Following an antibody Fv against RlpA through successive substitutions

One aspartate gives this site its character. It is the only acidic residue in a patch that also holds several lysines and arginines, along with an exposed phenylalanine, two leucines and an isoleucine. The patch belongs to RlpA, an endolytic peptidoglycan transglycosylase from Pseudomonadota, and the binder facing it was an antibody Fv made of a VH and a VL domain. The structures, and the direction of every change in binding, were computed and never checked by measurement.

Target, RlpA: MHWTGWLASGLALTCGIASADAATQGPKRFSGIAAFYDTNYAGRTASGERYDPNKFTAAHRTLPFGTRLRVVDTRTKRSVVVVINDRGPFTKGRVIDLSLAAAKALRMTTRGLIKVTAIEQPAAFTTAAKPQAR

Starting design, VH and VL: VH: DVQLKQSGPGLVQPSQSLSITCTVSGFSLTSASVHWVRQSPGKGLEWLGVIWGNGDKIYNAAFISRLTISKDNSKSQVFFKMNSLQANDTGIYYCGRTGNNRNIDYWGQGTSVTVSS VL: DIQMTQTTSSLSASLGDRVTISCRASQDILGALNWYQQKPDGTVKLLIYYTDDLYSGVPSRFSGSGSGTDYSLTISNLEQEDIATYFCQQGVSSLRTFGGGTKLEIK

Predicted complex (target, then binder):
């Protein structure tokens, strides 16, 4: 008939083990094509913040909001640190969309699309967040 | 039903200014950028510039001294002005929308411009 | 500037034919290649974006391919309505650049 051991085993333990494994992993690293917000829209990001083109932020499909990434242009070796506050890009081959300020810091706004490597940075200390735009 | 409708004069005297209004519907000018492209017999399709959702602009360096792009978000209008036209500025001038796909997915009908001597 | 080259400026073909239009970039454009159709009345429509993604409402007889610097547009089963000029355009740099166009005629 039905296996009661299957149901009980499936629910109790997997969350704790997954959390512990995530805590011990080294920083995530990924590569691909970066773009930037060249519409430079005046709306809200997926995190609910208003998009601020002067802040160093980025979009990623799945990384948690607040994740810090060092984004390295593989050709020039320029880098910038961004905070994930949005979702996307959904275009194949693109792995990150940068804010205008981040794109300017990489000097990529004329080139447009660039190849990057992104490296997850350690979480910042949990001090009080700076006051941000309302 | 995204649309871009263009208006403006078709015949311009040498050294005068060209003004074209691109009126958009079916999207907000705060959520997309509008590009300007011209087609001429000698140069084919030539990108002129863009106005972004937040109002920032980039111009093709060859036109920056005589080109102004502006907009009125509440009227859904983008304005194109180019000064000091000469005969080689004759062509068809287009406005076009792009979102976040780095293409021009909707085009205006074009404004045919003739600079007579 | 990224230069886009369409070496064939005009092409004649018969109804039902399969035609291929080539486009070459002066440098790697990372697959960011778009195709446009300009009808004789001057109207312009996006056909294909990012090399091979068909834009909404475009017939499936249109297809794109390529990588790096070399790209192509293929029209299978050519129809009368396909009389147009076809332009490629790179979407890598913020300065958009276009190929010279390939005029397609039905003989």
């Amino acid at each position: 008939m039905h296996w009661t051991g299957w149901l009980a085993s499936g629910l109790a333990l997997t969350c704790g083990i997954a959390s512990a494994d995530a805590a011990t992993q080294g920083p995530k690293r990924f590569s691909g094509i970066a773009a930037f917000y060249d519409t430079n829209y005046a709306g809200r990001t997926a995190s609910g913040e208003r998009y601020d083109p002067n802040k160093f932020t980025a979009a990623h499909r799945t990384l948690p909001f607040g994740t810090r990434l060092r984004v390295v242009d593989t050709r020039t070796k320029r880098s910038v640190v961004v905070v994930i506050n949005d979702r996307g890009p959904f275009t194949k081959g693109r792995v990150i969309d940068l804010s205008l300020a981040a794109a300017k810091a990489l000097r990529m706004t004329t080139r447009g699309l660039i190849k990057v490597t992104a490296i997850e940075q350690p979480a910042a200390f949990t001090t009080a967040a700076k006051p941000q735009a309302r | 039903d995204v649309q871009l409708k263009q208006s403006g004069p078709g015949l311009v005297q040498p050294s005068q200014s060209l003004s074209i209004t691109c009126t958009v519907s079916g999207f907000s000018l705060t959520s997309a950028s509008v590009h300007w492209v011209r087609q001429s017999p000698g140069k084919g399709l030539e990108w002129l510039g863009v106005i972004w959702g937040n109002g920032d602009k980039i111009y093709n360096a060859a036109f920056i001294s005589r080109l102004t792009i502006s907009k009125d978000n509440s009227k859904s209008q983008v304005f194109f002005k180019m000064n000091s036209l000469q005969a080689n500025d004759t062509g068809i001038y287009y406005c076009g929308r792009t979102g976040n796909n780095r293409n021009i997915d909707y085009w205006g009908q074009g404004t045919s411009v003739t600079v007579s001597s | 500037d990224i230069q886009m080259t369409q070496t064939t400026s005009s092409l004649s073909a018969s109804l039902g034919d399969r035609v291929t239009i080539s486009c070459r970039a002066s440098q790697d454009i990372l697959g960011a290649l778009n195709w446009y159709q300009q009808k004789p009345d001057g109207t312009v429509k996006l056909l294909i974006y990012y090399t091979d993604d068909l834009y909404s409402g475009v017939p499936s007889r249109f297809s794109g391919s390529g990588s790096g610097t070399d790209y192509s547009l293929t029209i299978s089963n050519l129809e009368q309505e396909d009389i147009a000029t076809y332009f490629c355009q790179q979407g890598v740099s913020s300065l958009r650049t276009f190929g010279g166009g390939t005029k397609l005629e039905i003989k």

Residues are numbered sequentially along each chain, not by an antibody scheme. In the starting model, VH Trp52 lay against target Phe36, Asn40 and Leu100, and VH Arg102 formed a salt bridge with that lone acid, target Asp38. On the other side, VL Asp52 and Asp53 paired with target Lys92, VL Leu30 covered target Ile33, Leu113 and Lys115, and CDR-L3 ran along target Thr109 to Leu113. Each mutant below was compared with the incumbent, the best design up to that point.

The mutant with tyrosine in place of VH Asp56, in CDR-H2, was built from the starting design. Toward the target, it was predicted to be neither stronger nor weaker, so the incumbent stayed. Asp56 had only light contact with target Asn40 and Leu100, and Tyr56 had no lasting contact. Elsewhere, VH Ser33 and Thr98 gained packing on target Thr39, while VL Asp28 lost its salt bridge with target Lys115. These shifts may have offset one another.

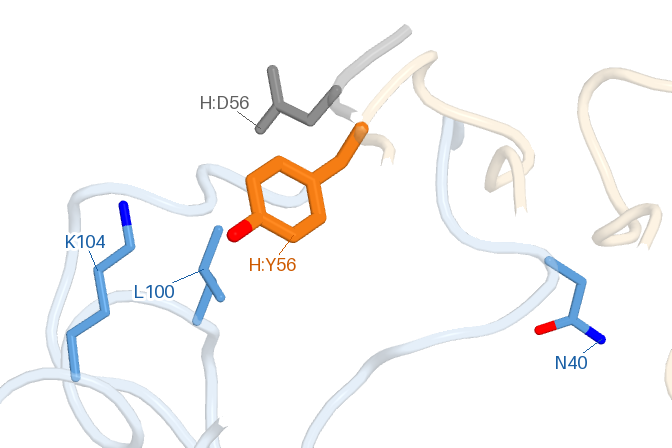
Tyrosine in place of VH Asp56, with the old side chain in gray, the new one in orange and target Asn40, Leu100 and Lys104 in blue. These views use one predicted model apiece and draw its polar contacts as dashes; the text counts only contacts that most of the models share.

The next mutant carried two CDR-H2 substitutions, phenylalanine in place of VH Trp52 and valine in place of VH Asn54. Its association with the target was predicted to be disfavored relative to the incumbent, which was kept. Trp52 had packed on target Phe36, Asn40 and Leu100 and hydrogen-bonded to the backbone of Asp38; Asn54 had packed on Asn40. Neither new side chain could be placed reliably. Phenylalanine's smaller ring may have covered less surface, but the pair does not show which substitution mattered.

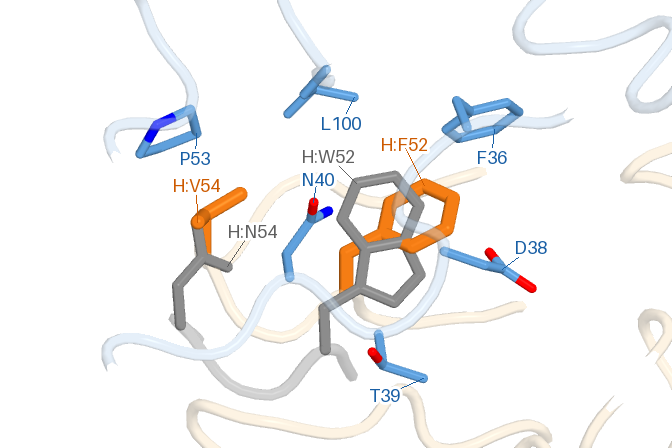
Phenylalanine in place of VH Trp52 and valine in place of VH Asn54, near target Phe36, Asp38, Thr39, Asn40, Pro53 and Leu100.

A mutant then had glycine in place of VL Ser94, in CDR-L3. Its interface with the target was predicted to bind much worse, and the incumbent stayed. The Ser94 side chain had hydrogen-bonded to the backbone of target Thr109, while the residue also packed on Thr110 and paired with it backbone to backbone. The model of Gly94 was too uncertain to read contacts from. Glycine has no hydroxyl, so the side-chain hydrogen bond could not be made, a likely part of the loss.

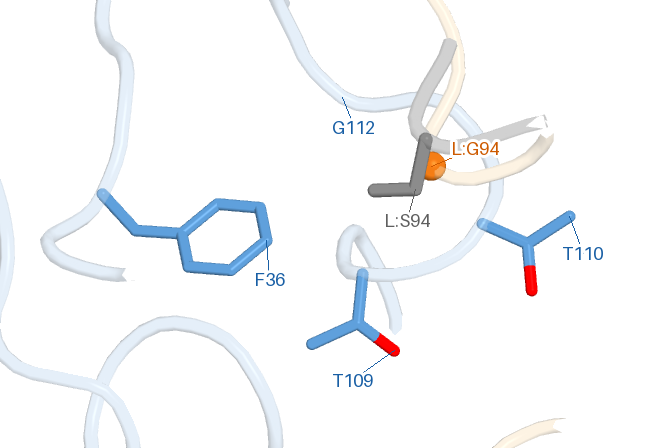
Glycine in place of VL Ser94, near target Phe36, Thr109, Thr110 and Gly112.

Another mutant combined glycine in place of VL Ser94 with glutamate in place of VL Asp52, in CDR-L2. Toward the target, it was predicted to be far weaker, and the incumbent was retained. Asp52 had formed a salt bridge with target Lys92. Glutamate keeps the negative charge on a longer side chain, but neither new residue was confidently placed. Since Gly94 alone had fared just as badly in kind, it probably explains much of this result, and the effect of Glu52 remains unknown.

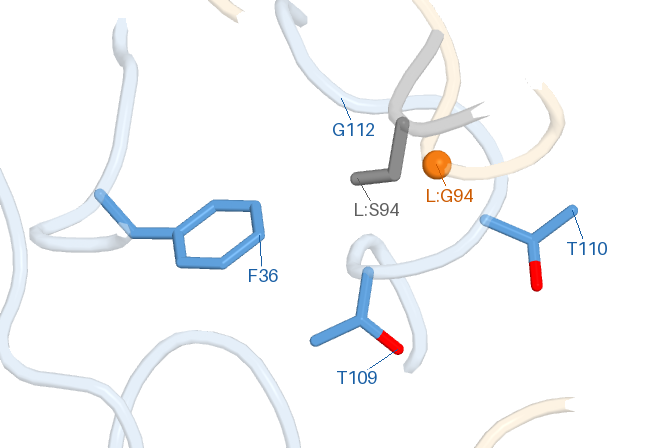
Glycine in place of VL Ser94, from the mutant that also carried glutamate at VL 52, near target Phe36, Thr109, Thr110 and Gly112.

In CDR-H3, the next mutant had proline in place of VH Arg102. Its association with the target was predicted to be strongly disfavored relative to the incumbent, which stayed in place. Arg102 had formed a salt bridge with target Asp38 and packed on Gly112 and Leu113. Pro102 had no reliable modelled position. Proline is short and uncharged, so it probably could not replace either the reach or the charge of arginine.

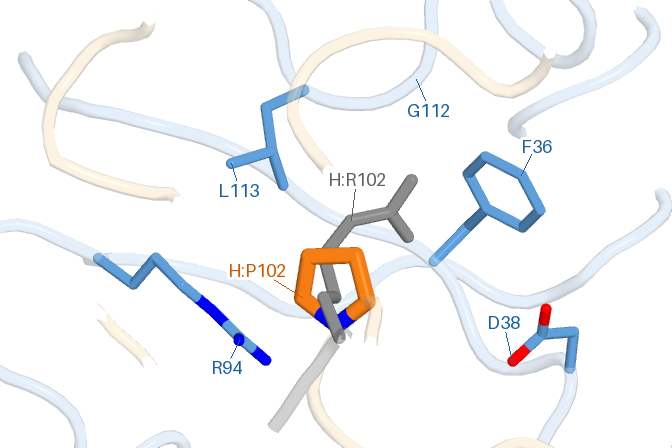
Proline in place of VH Arg102, near target Phe36, Asp38, Arg94, Gly112 and Leu113.

One position earlier, a mutant had histidine in place of VH Asn101. Its interface with the target was predicted to bind worse, and the incumbent remained. Asn101 had made no lasting contact with the target in this model, and His101 could not be placed with confidence. The contacts therefore do not explain the result.

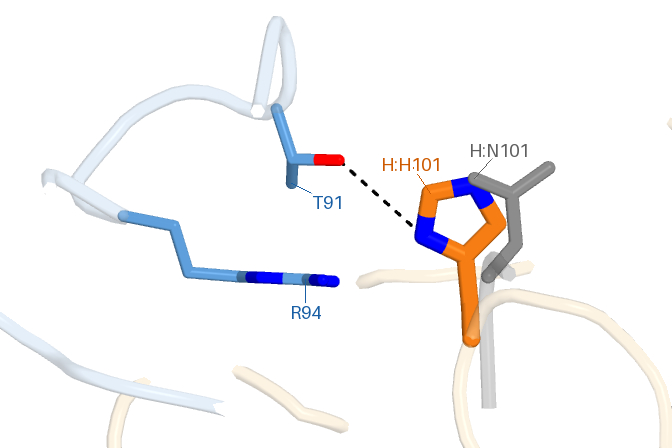
Histidine in place of VH Asn101, near target Thr91 and Arg94.

Back in CDR-L3, a mutant was built with leucine in place of VL Val92. Toward the target, it was predicted to be much weaker, so the incumbent was kept. Val92 had packed on target Leu113 and shared a backbone-to-backbone hydrogen bond with it. The position of Leu92 was unclear. Leucine is larger than valine, and the extra bulk may have fitted poorly here.

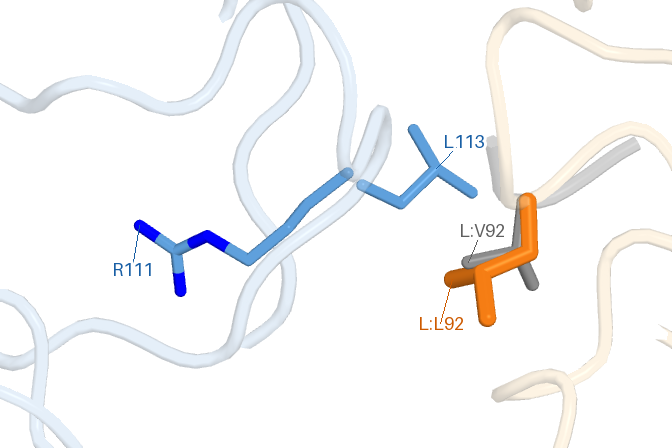
Leucine in place of VL Val92, near target Arg111 and Leu113.

The following mutant paired alanine in place of VL Val92 with glutamine in place of VH Thr98, in CDR-H3. Its association with the target was predicted to be favored over the incumbent, and it became the new incumbent. Ala92 gave up the packing on target Leu113 but kept the backbone hydrogen bond. Thr98 had only grazed target Thr39; Gln98 packed on it and hydrogen-bonded to Asp38. VH Asn101 also gained a hydrogen bond to target Thr91. Glutamine's longer polar side chain may have helped, though the two substitutions were not separated.

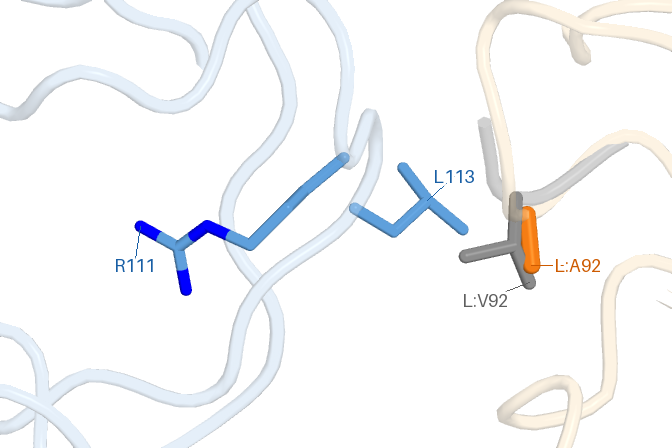
Alanine in place of VL Val92, near target Arg111 and Leu113.

On this new incumbent, a mutant received tyrosine in place of VH Asn101 and tryptophan in place of VL Leu30, in CDR-L1. Its interface with the target was predicted to bind far worse, and the incumbent stayed. Asn101 now hydrogen-bonded to target Thr91 and Arg94, and Leu30 packed on Ile33, Leu113 and Lys115. Neither replacement had a dependable pose. Both were much bulkier, so crowding is a plausible cause, but the blame cannot be divided.

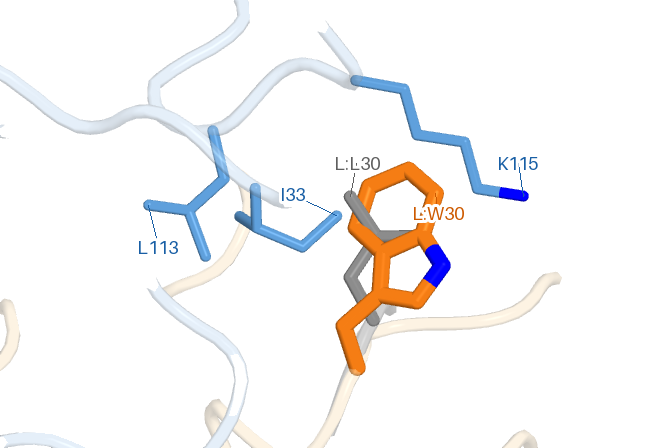
Tryptophan in place of VL Leu30, near target Ile33, Leu113 and Lys115.

The CDR-H2 pair, phenylalanine in place of VH Trp52 and valine in place of VH Asn54, was then built into the current incumbent. Toward the target, this mutant was predicted to be weaker, and the incumbent was retained. Phe52 still packed on target Phe36, Asp38 and Leu100, as Trp52 had. Val54 packed on target Pro53 instead of Asn40, and VL Leu30 lost its packing on Leu113. Phenylalanine's smaller aromatic surface may again have been a cost.

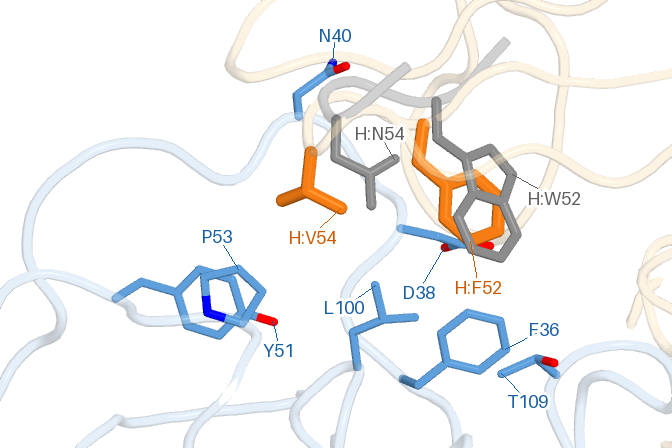
Phenylalanine in place of VH Trp52 and valine in place of VH Asn54, near target Phe36, Asp38, Asn40, Tyr51, Pro53, Leu100 and Thr109.

Next came valine in place of VH Asn54 alone, with Trp52 intact. The mutant's association with the target was predicted to be favored over the incumbent, and it was carried forward. Asn54 had packed only on target Asn40, whereas Val54 packed on Asp38, Thr39, Asn40 and Leu100. VH Thr30 and Gly53 gained backbone-to-backbone hydrogen bonds with Asn40 and Asp38, although VH Arg102 lost its salt bridge with Asp38. Valine's nonpolar side chain probably suited the contact with Leu100. Set beside the previous mutant, this result points to Phe52 as the costly half of that pair.

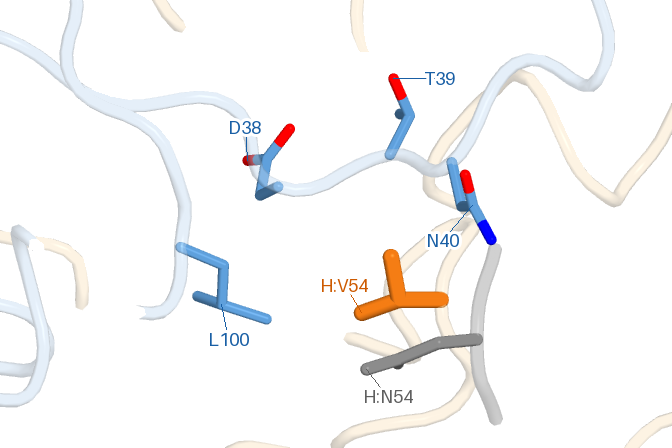
Valine in place of VH Asn54, near target Asp38, Thr39, Asn40 and Leu100.

A CDR-H3 mutant followed, with leucine in place of VH Asn100 and glycine in place of VH Asn101. Its interface with the target was predicted to bind worse, so the incumbent stayed. Position 100 made no lasting contact before or after. Asn101 had hydrogen-bonded to target Thr91 and Arg94, and Gly101 made no such contact. Glycine has no side chain to offer in its place, which may account for the loss, though Leu100 cannot be excluded.

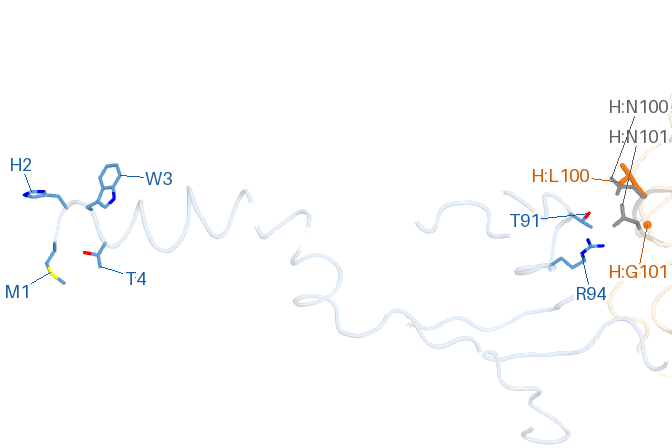
Glycine in place of VH Asn101 and leucine in place of VH Asn100, near target Met1, His2, Trp3, Thr4, Thr91 and Arg94.

On the light chain, a mutant took phenylalanine in place of VL Leu30 and isoleucine in place of VL Leu95, in CDR-L3. Toward the target, it was predicted to be the stronger binder, and it became the incumbent. Leu30 had packed on target Ile33 and Leu113; Phe30 packed on both and on Lys115. Ile95 packed on Thr110, just as Leu95 had. The larger aromatic ring may have covered more of the surface, but the substitutions were made together.

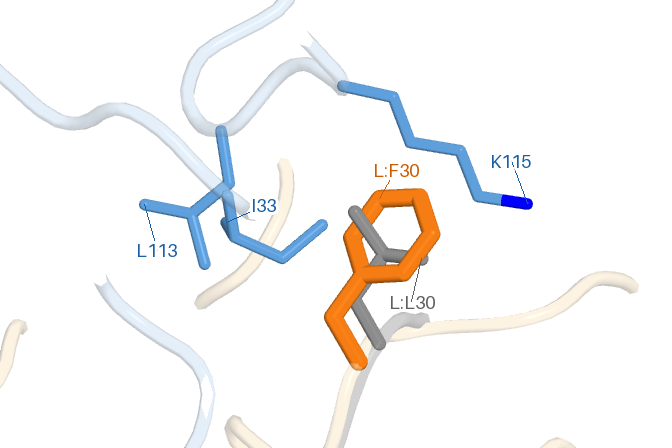
Phenylalanine in place of VL Leu30, near target Ile33, Leu113 and Lys115.

Another mutant had asparagine in place of VH Gln98 and lysine in place of VL Ser93. Its association with the target was predicted to be heavily disfavored relative to the incumbent, which was kept. Asn98 still hydrogen-bonded to target Asp38, while Lys93, like Ser93, made only slight contact. VH Thr30 and Gly53 lost their backbone hydrogen bonds with Asn40 and Asp38. A positive charge added near target Arg111 may have been unfavorable, though Asn98 could have contributed.

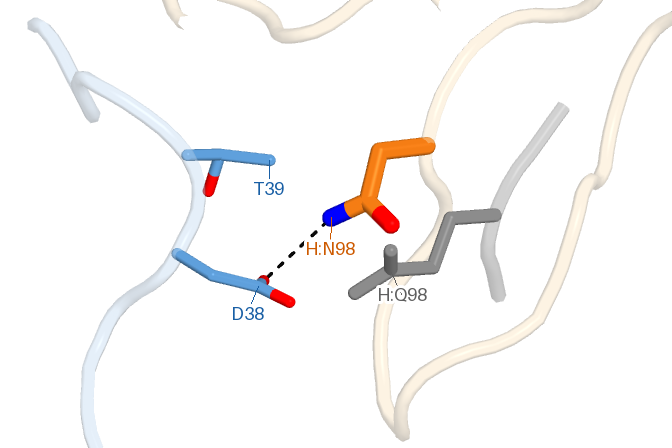
Asparagine in place of VH Gln98, near target Asp38 and Thr39.

A further mutant joined asparagine in place of VH Thr30, in CDR-H1, to tyrosine in place of VL Ser93. Its interface with the target was predicted to bind far worse, and the incumbent remained. Asn30 still used its backbone to hydrogen-bond to target Asn40, and Tyr93 packed on Arg111. Yet VH Val54 lost its packing on Thr39, and VL Ile95 lost its packing on Thr110. Tyrosine's bulk may have disturbed its surroundings, but the pair leaves this unsettled.

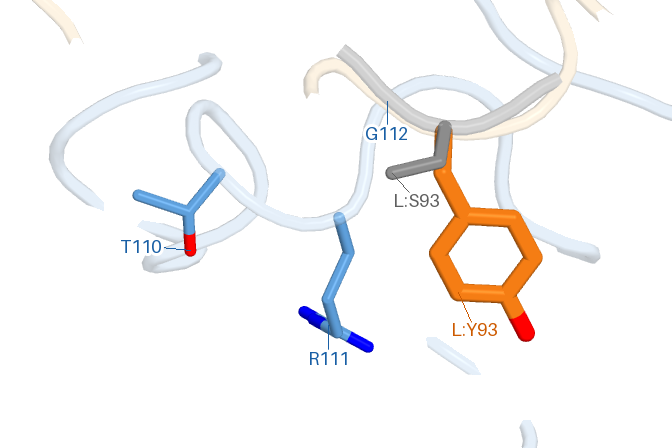
Tyrosine in place of VL Ser93, near target Thr110, Arg111 and Gly112.

A mutant was also built with glycine in place of both VL Ala92 and VL Ser93. Toward the target, it was predicted to be far weaker, and the incumbent stood. Ala92 had held a backbone-to-backbone hydrogen bond with target Leu113, and Ser93 had lightly touched Thr110, Arg111 and Gly112. Neither glycine was placed reliably. Two adjacent glycines make a loop more flexible, which may have made the binding shape harder to hold.

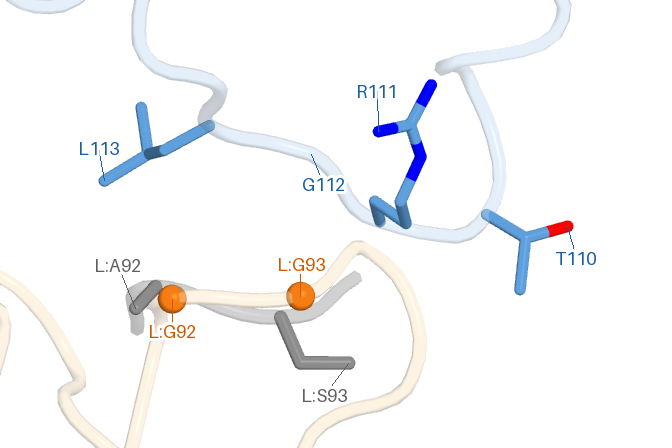
Glycine in place of VL Ala92 and VL Ser93, near target Thr110, Arg111, Gly112 and Leu113.

With that, the best design was the one that had gained Phe30 and Ile95 in VL, on top of Val54 and Gln98 in VH and Ala92 in VL. It was predicted to bind far better than the starting design.

Final design, VH and VL: VH: DVQLKQSGPGLVQPSQSLSITCTVSGFSLTSASVHWVRQSPGKGLEWLGVIWGVGDKIYNAAFISRLTISKDNSKSQVFFKMNSLQANDTGIYYCGRQGNNRNIDYWGQGTSVTVSS VL: DIQMTQTTSSLSASLGDRVTISCRASQDIFGALNWYQQKPDGTVKLLIYYTDDLYSGVPSRFSGSGSGTDYSLTISNLEQEDIATYFCQQGASSIRTFGGGTKLEIK

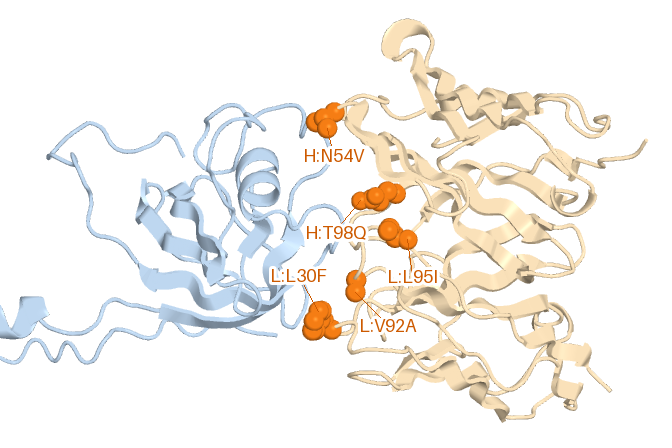
The whole final complex, with the target in pale blue, the binder in pale orange and the side chains that differ from the start as orange spheres.

The predictions favored a binder that met this target with a broad aromatic and nonpolar surface framed by well-placed polar groups. On VH, position 52 favored tryptophan against target Phe36, Asp38 and Leu100, and phenylalanine looked too small. Position 54 favored valine, provided Trp52 was kept. Position 98 called for a polar side chain reaching Asp38; glutamine was the better supported choice, though it was tested only in pairs. Asn101 was best left alone, since histidine was disfavored by itself and tyrosine and glycine in pairs. Arg102 also deserved keeping, even though its salt bridge with Asp38 was absent from the final model. Position 56 tolerated tyrosine.

On VL, position 30 favored phenylalanine over Ile33, Leu113 and Lys115, while tryptophan appeared in a poor pair. Position 92 wanted something small: alanine did well in a pair, leucine poorly alone, and glycine poorly beside a second glycine. Ser94 should stay for its hydrogen bonds to Thr109 and Thr110. Ser93 is also best kept, because lysine, tyrosine and glycine all appeared in strongly disfavored mutants, though never alone. An acid at position 52 has a clear partner in Lys92. What to avoid, then, is extra bulk or glycine in CDR-L3, and any trimming of Trp52 or Arg102.